# Reading a nanobody interface on a Streptomyces crystallin-like protein

The binder covers a patch of strands and loops, bearing aromatic rings, acidic side chains and exposed backbone, on a Streptomyces killer toxin-like beta/gamma crystallin domain-containing protein. All structures, and all verdicts on binding, come from computation rather than measurement.

Target: MKLNRYLSTVGTAAVLLTGMGSAPAQAQDYGFGCINPGGAAIYTVCEMGIHLGGGESVEVDLHESGGYPVHVCVEPAGGGWDLGCAWMVPGSRAKVATNTTGYTRSVQLIVDTNALVDVRVAGVYRKVA

Starting nanobody: EVQLVESGGGLVQAGESLRLSCAASGSIGGFQDMGWYRQPPGKQREGVAAIFSDGSTQYAESVKGRFAISKANAKNTVYLQMNSLRPEDTAVYYCKVLLPMFRYWGQGTQVTVSS

Folding the sequences together gives this model.
Amino acid sequence: MKLNRYLSTVGTAAVLLTGMGSAPAQAQDYGFGCINPGGAAIYTVCEMGIHLGGGESVEVDLHESGGYPVHVCVEPAGGGWDLGCAWMVPGSRAKVATNTTGYTRSVQLIVDTNALVDVRVAGVYRKVA
Amino acid sequence: EVQLVESGGGLVQAGESLRLSCAASGSIGGFQDMGWYRQPPGKQREGVAAIFSDGSTQYAESVKGRFAISKANAKNTVYLQMNSLRPEDTAVYYCKVLLPMFRYWGQGTQVTVSS
């Protein structure tokens, strides 16, 4: 049985949220996988074409990184300054970046390392409000 | 803000040694995965050596046994000891630091090895 988050407040205080009327829309998980080549100075683009609405964030669950911490970032499509980054290890979850503008942006998910061996990276990302 | 300053480059004869330094200014927090890269004339920048937050190291095959990366945490400084230098080691050497929120490159220091 899948249950959305339920919110309750104390006793006779107003119940601000019930699970029925305020259930959030479930975010779609998207799988990603890429290889950051050993010794390359250039980061690896692991997912392109992410349309991130105003106020939305990219959240990442990292599943694999070959025993290395990896730098997971979100940047504008085609490159540019990162919207945000997280230093991640397998098993971790991070909100990597938030589109702080009022309009939809096209962004990409990238991975960077200092490793001199190939690093296989895999996980899921989702867009969250 | 973090700034990276490389130093220690120069002109040397083949077989000699140099020690490069990369000093970080500002607060760099708990993550210090740092790497040395080089860009030979007319070629792409390539990885040379890396040191990770757990103290482990990696090296490109072309420099194993000749180069040694180390860090002095109290000084926020990473070193590259380069021994038995060869003309093919001629390049601009850069350090790269990965921090939780940012990725930083130094400005580079020239190393020239004459035959």

Numbering runs sequentially along each chain, without an antibody scheme. Each trial changes the reference, the best design so far, and only beneficial trials are carried forward.

Initially, the binder's CDR3 loop lies against target H71 and D112, CDR2 covers target Y68 and N114, CDR1 reaches target W87, and the framework meets target G39 and A41.

## Trial 1

Problem: What does L98F/P100L in CDR3 do?

Solution: It is predicted to be neutral. F98 keeps leucine's packing on target H71, D112 and T113 but loses W87 and N114. Binder positions 99 and 100 lose their backbone hydrogen bonds to H71, apparently at little net cost.

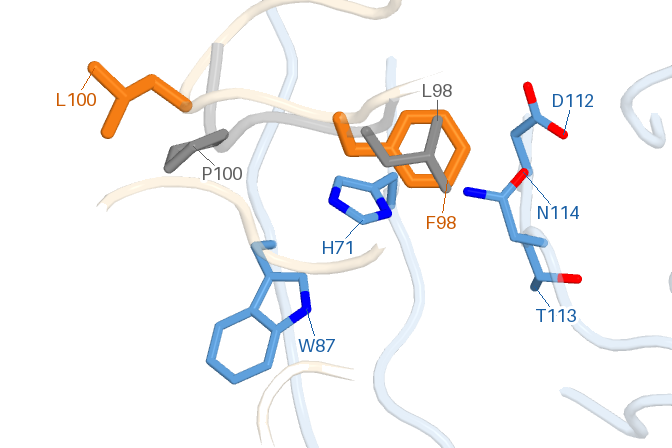
L98F/P100L near target H71 and W87, with old side chains gray, new ones orange and target residues blue. Throughout, dashed lines are the polar contacts of just the one model drawn; some don't hold up in repeat predictions, and the text doesn't count them.

## Trial 2

Problem: How does P100F/R103I in CDR3 fare?

Solution: The pair is predicted to be deleterious. Binder R103 forms salt bridges with target E75, D82 and D112, which uncharged isoleucine cannot replace. That loss plausibly outweighs F100's new backbone bond to target W87.

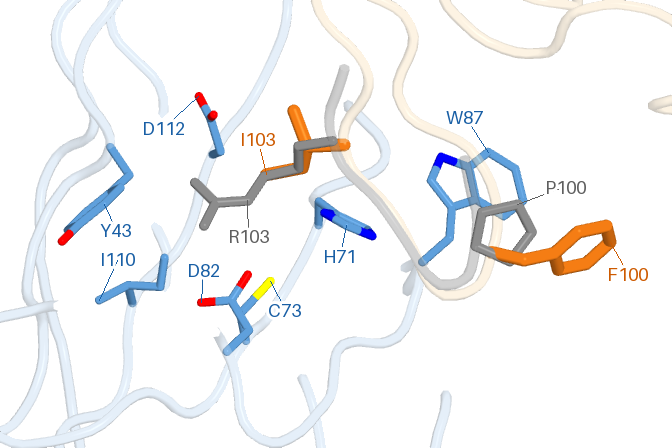
P100F/R103I near target H71, D82 and D112.

## Trial 3

Problem: What follows from K96D/R103K in CDR3?

Solution: A strongly deleterious effect is predicted, and no reliable binding arrangement emerges. Binder K96 pairs with target D112 and hydrogen-bonds to the T113 backbone. Aspartate would put like charges together, a likely problem, though R103K may contribute.

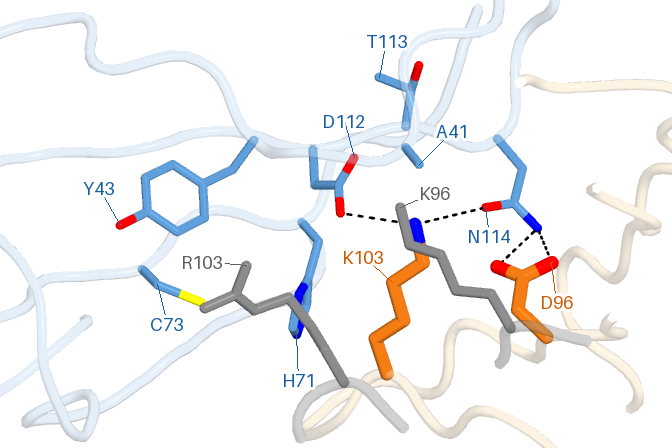
K96D/R103K near target D112 and T113.

## Trial 4

Problem: What happens with F102L/R103Y in CDR3?

Solution: This is predicted to be strongly deleterious. Y103 packs on target H71 but loses arginine's salt bridges, probably leaving the acidic patch poorly matched. L102 gains a backbone bond to H71, while binder P100 loses one and K96 releases target T113.

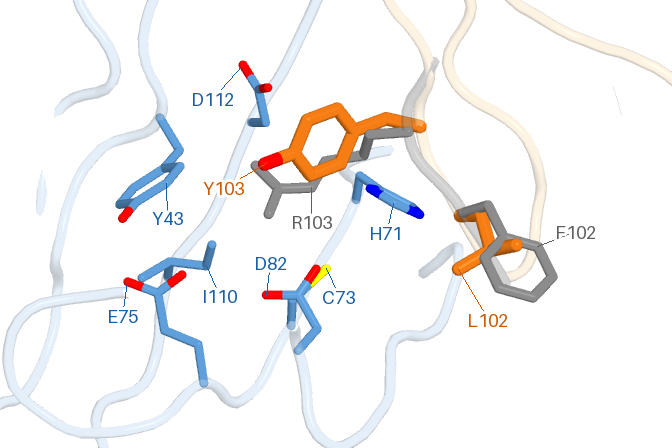
F102L/R103Y near target H71, E75, D82 and D112.

## Trial 5

Problem: How does F31M/F52M, in CDR1 and CDR2, compare?

Solution: The prediction is neutral. Binder F31 only grazes target W87, so has little to lose. M52 loses target N114 but still covers Y68 and A115, suggesting that a flexible hydrophobic chain can stand in for phenylalanine.

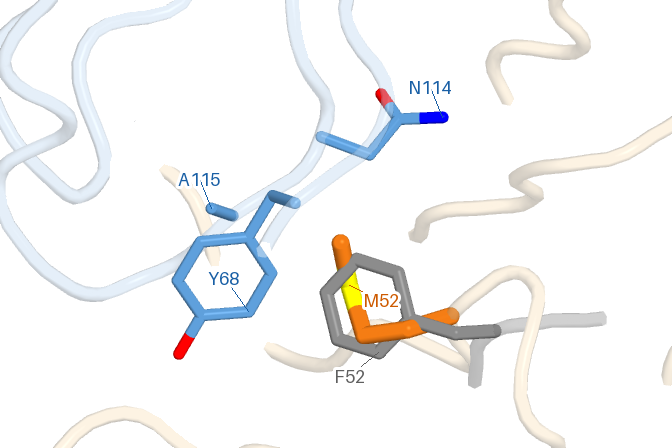
F52M near target Y68, N114 and A115.

## Trial 6

Problem: What does M34V/F52W, in CDR1 and CDR2, do?

Solution: It is predicted to be beneficial and becomes the reference. W52 retains target Y68, N114 and A115, and its broader ring also reaches P69, a plausible source of the gain. V34, like methionine, hardly contacts N114. Binder D33 gains a hydrogen bond to N114, while P100 loses its bond to target H71 and R103 its bridge to target E75.

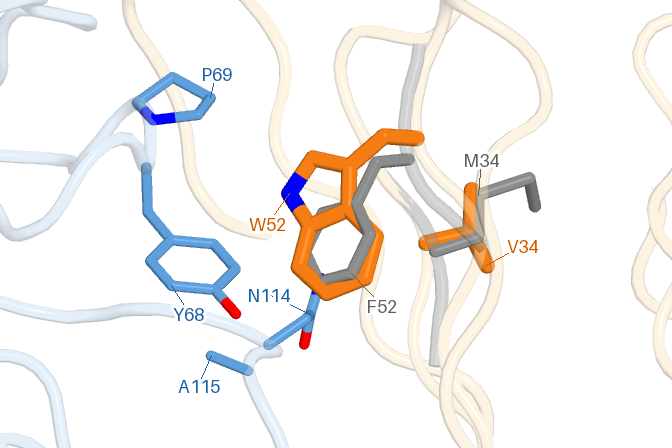
M34V/F52W near target Y68, P69 and N114.

## Trial 7

Problem: How does D33L/P100R, in CDR1 and CDR3, fare?

Solution: The pair is predicted to be strongly deleterious. L33 packs against target W87, T113 and N114 but loses aspartate's hydrogen bond to N114. Position 100's backbone bond moves from W87 to target H71, and binder K96 releases T113. Disrupted polar pairing may outweigh the added packing.

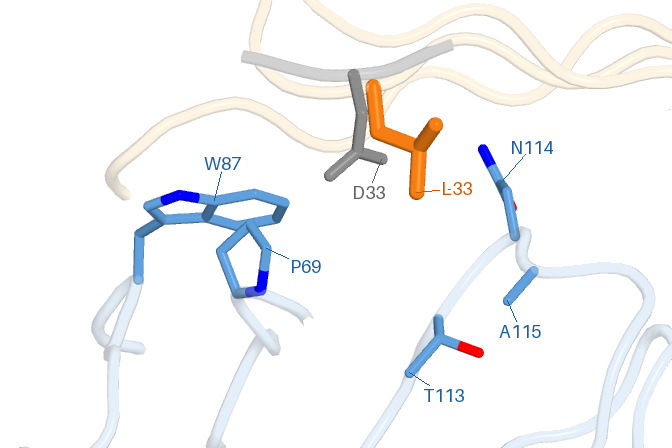
D33L near target W87, T113 and N114.

## Trial 8

Problem: What follows from Q32L/R103K, in CDR1 and CDR3?

Solution: The effect is predicted to be neutral. L32 rests on target W87, as glutamine does. K103 loses target C73, C85 and D82, and binder D33 loses its bond to target N114. Lysine still bridges to target D112, so keeping the positive charge may suffice.

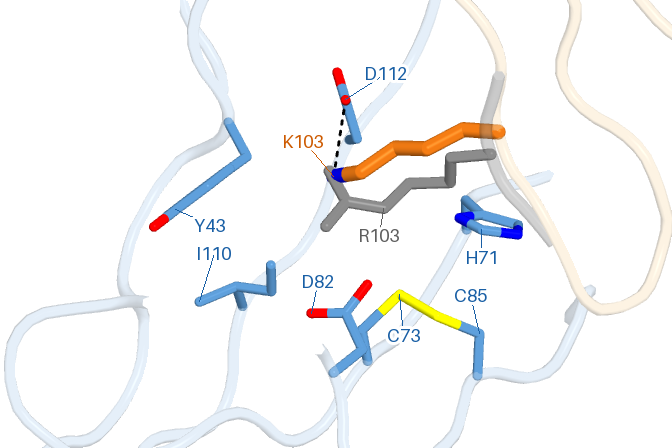
R103K near target H71, D82 and D112.

## Trial 9

Problem: What happens with L98I/P100I in CDR3?

Solution: These changes are predicted to be neutral. Isoleucine, similar in size to leucine, keeps position 98 against target H71 and T113 but loses N114. I100 retains the backbone bond to target W87 and adds one to H71.

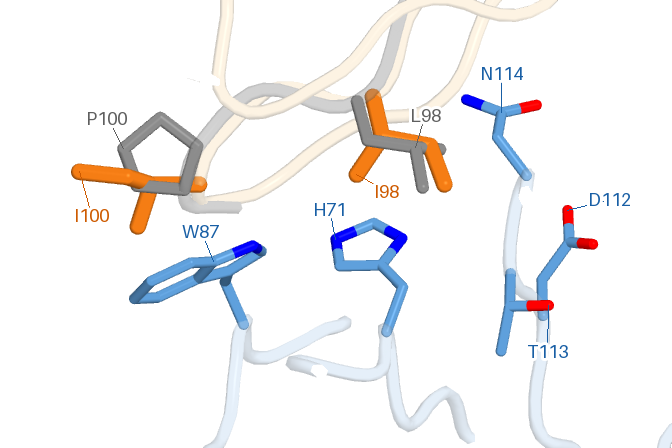
L98I/P100I near target H71, W87 and T113.

## Trial 10

Problem: How does Q32L/L98F, in CDR1 and CDR3, compare?

Solution: It is predicted to be beneficial and is carried forward. F98 keeps target H71 and T113, and trades N114 for W87 and D112. L32 stays on W87, and binder D33 gains a hydrogen bond to it. Fuller packing around this tryptophan may explain the gain. Each change appeared earlier in a neutral pair, so context seems to matter.

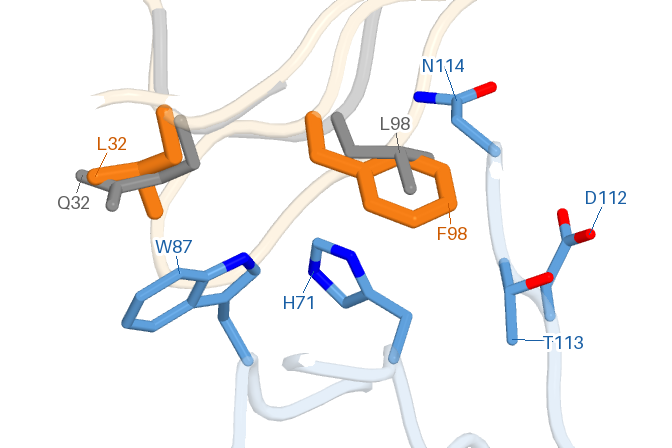
Q32L/L98F near target H71, W87 and D112.

## Trial 11

Problem: What does W52F/P100R, in CDR2 and CDR3, do?

Solution: A deleterious effect is predicted. The smaller ring at 52 no longer reaches target P69, and binder D33 loses its hydrogen bonds to target W87 and N114. Position 100's backbone bond again switches from W87 to target H71.

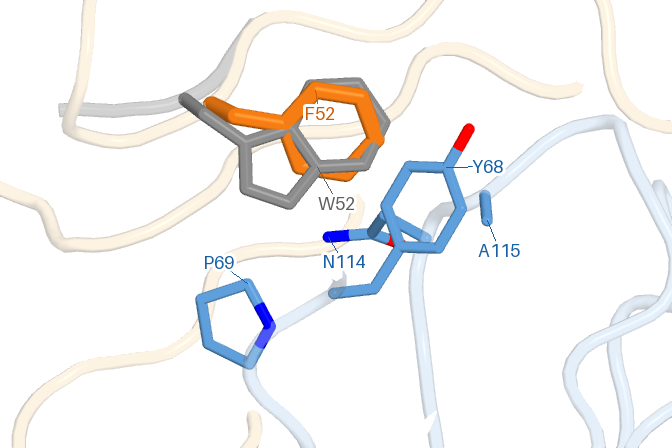
W52F near target Y68, P69 and A115.

## Trial 12

Problem: How does W52F/F102G, in CDR2 and CDR3, fare?

Solution: This is predicted to be deleterious. Position 102 only brushes target H71 either way. Contact with target P69 and binder D33's hydrogen bonds vanish again, implicating the shared W52F, although it is never tested alone.

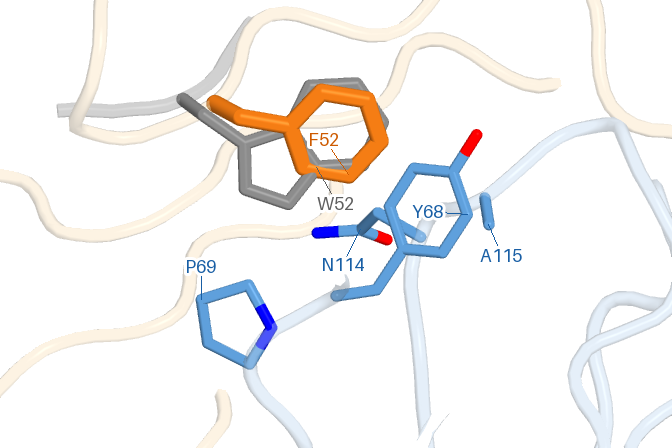
W52F beside target Y68, P69 and N114.

## Trial 13

Problem: What follows from V34K/L99G, in CDR1 and CDR3?

Solution: The pair is predicted to be deleterious. Position 34 still skims target N114, and G99 keeps the backbone bond to target H71. Binder Y37 and K96, however, lose their bonds to the target T113 backbone. The effect looks indirect, perhaps through looser or shifted loops.

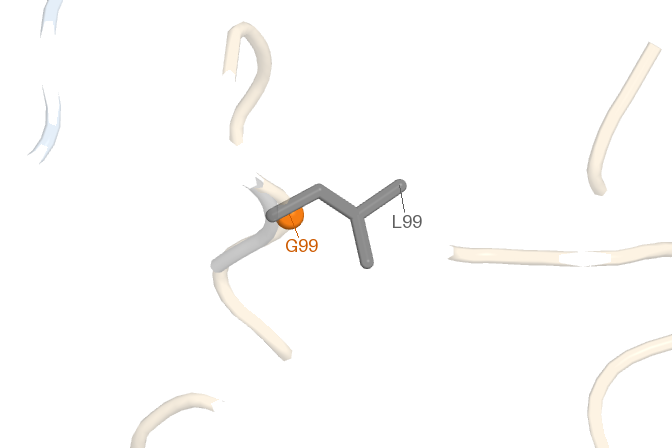
L99G, with no target residue close enough to draw.

## Trial 14

Problem: What happens with G35D/A50G/P100G/F102Y, spanning all three CDRs?

Solution: The set is predicted to be strongly deleterious, with no dependable pose. Binder G35 and A50 sit by target N114, where aspartate might crowd the interface and glycine would remove packing. P100G could loosen CDR3, but the four changes cannot be separated.

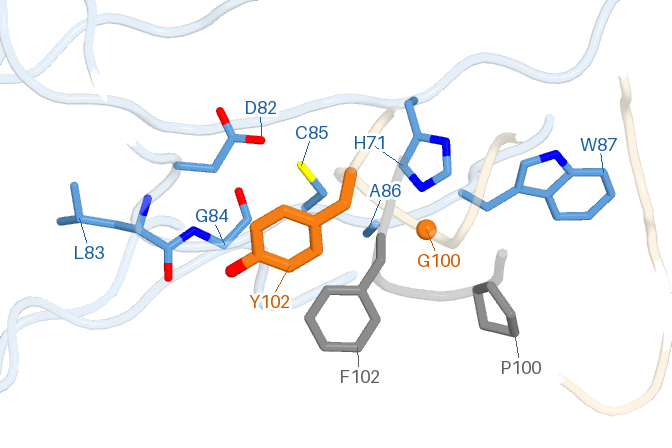
P100G/F102Y, laid onto the reference pose, near target H71 and W87.

## Trial 15

Problem: How does D33E/F98Y, in CDR1 and CDR3, compare?

Solution: The prediction is deleterious. E33 preserves the bonds to target W87 and N114, and Y98 adds hydrogen bonds to target D112 and T113. Yet binder Y37 and K96 lose theirs to the T113 backbone. The new hydroxyl may displace existing partners, so extra bonds need not help.

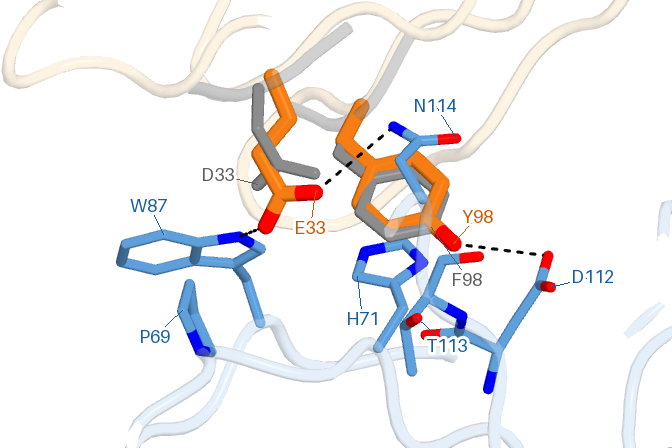
D33E/F98Y near target W87, D112 and T113.

## Trial 16

Problem: What does D33L/K96E, in CDR1 and CDR3, do?

Solution: It is predicted to be strongly deleterious, leaving the pose uncertain. Leucine cannot make aspartate's hydrogen bonds to target W87 and N114, and glutamate would repel target D112. Both positions have featured in earlier large setbacks, so either could be responsible.

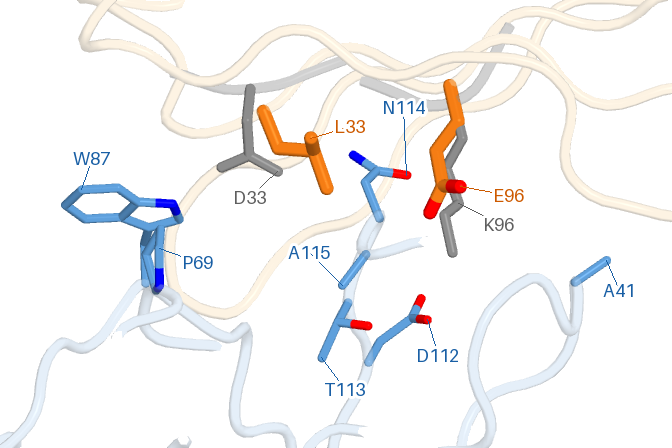
D33L/K96E, laid onto the reference pose, near target W87, D112 and N114.

## Trial 17

Problem: How does G35P/F98L, in CDR1 and CDR3, fare?

Solution: A strongly deleterious effect is predicted, without a convincing pose. Leucine offers less surface to target H71 and W87, but earlier references accommodate it. Suspicion therefore falls on proline, which may distort the binder's backbone near target N114.

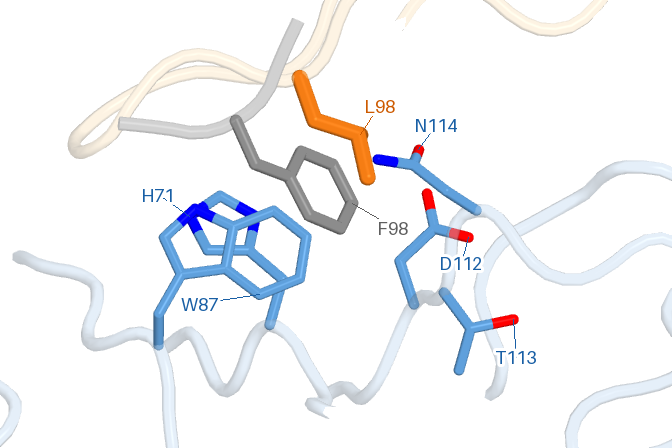
F98L near target H71, W87 and D112.

## Trial 18

Problem: What follows from F31I/S53P/P100R/F102Y, spanning all three CDRs?

Solution: The set is predicted to be beneficial and becomes the reference. Position 31 still makes no lasting contact, whereas P53 packs on target W87, which serine does not. R100 keeps the backbone bond to W87, and Y102 gains one to target H71, though binder Y37 releases target T113. The new contacts may help, but no single change can be credited.

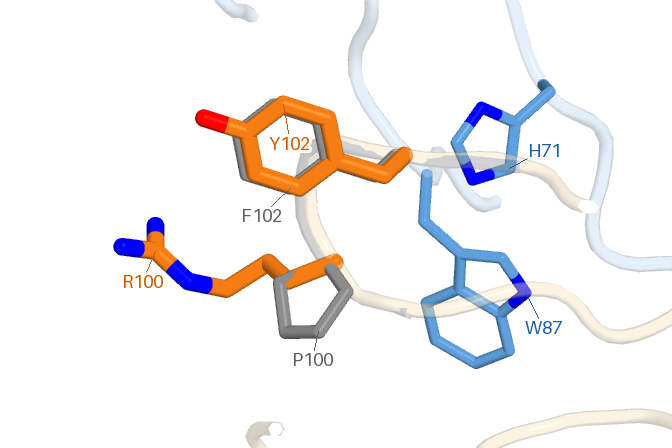
P100R/F102Y near target H71 and W87.

## What this target wants from a binder

The best design combines trials 6, 10 and 18 and is predicted to be a large improvement on the start.

Final nanobody: EVQLVESGGGLVQAGESLRLSCAASGSIGGILDVGWYRQPPGKQREGVAAIWPDGSTQYAESVKGRFAISKANAKNTVYLQMNSLRPEDTAVYYCKVFLRMYRYWGQGTQVTVSS

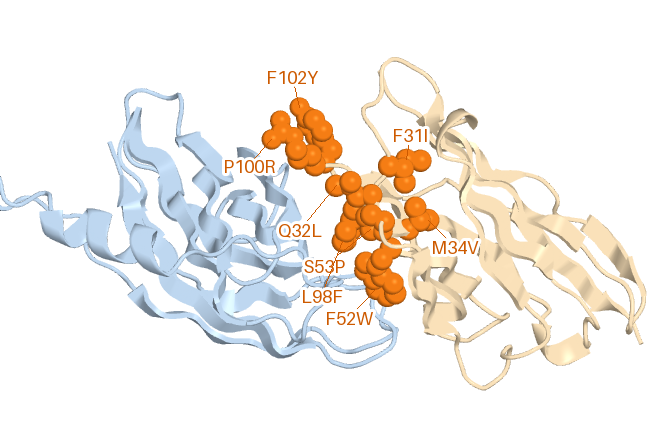
The final complex, target pale blue and binder pale orange, with side chains that differ from the start as orange spheres.

The predictions favor positive charge facing the target's acids: binder K96 at D112, and R103 at D82 and D112, with lysine tolerated at 103 in one pairing. They favor tryptophan at binder position 52, over target Y68 and P69, and nonpolar L32, P53 and F98 around target W87. Binder D33 supplies a short polar side chain for target W87 and N114.

Binder positions 99, 100 and 102 bond to target H71 and W87 through the backbone, and 100 accepts varied side chains. Binder Y37, R45, G47, A50, Q58 and W105, present from the start, complete the interface.

Although changes always come in groups, the predictions argue against acids at 96, uncharged residues at 103, leucine at 33, tyrosine at 98, replacing the small G35, and shrinking W52 back to phenylalanine.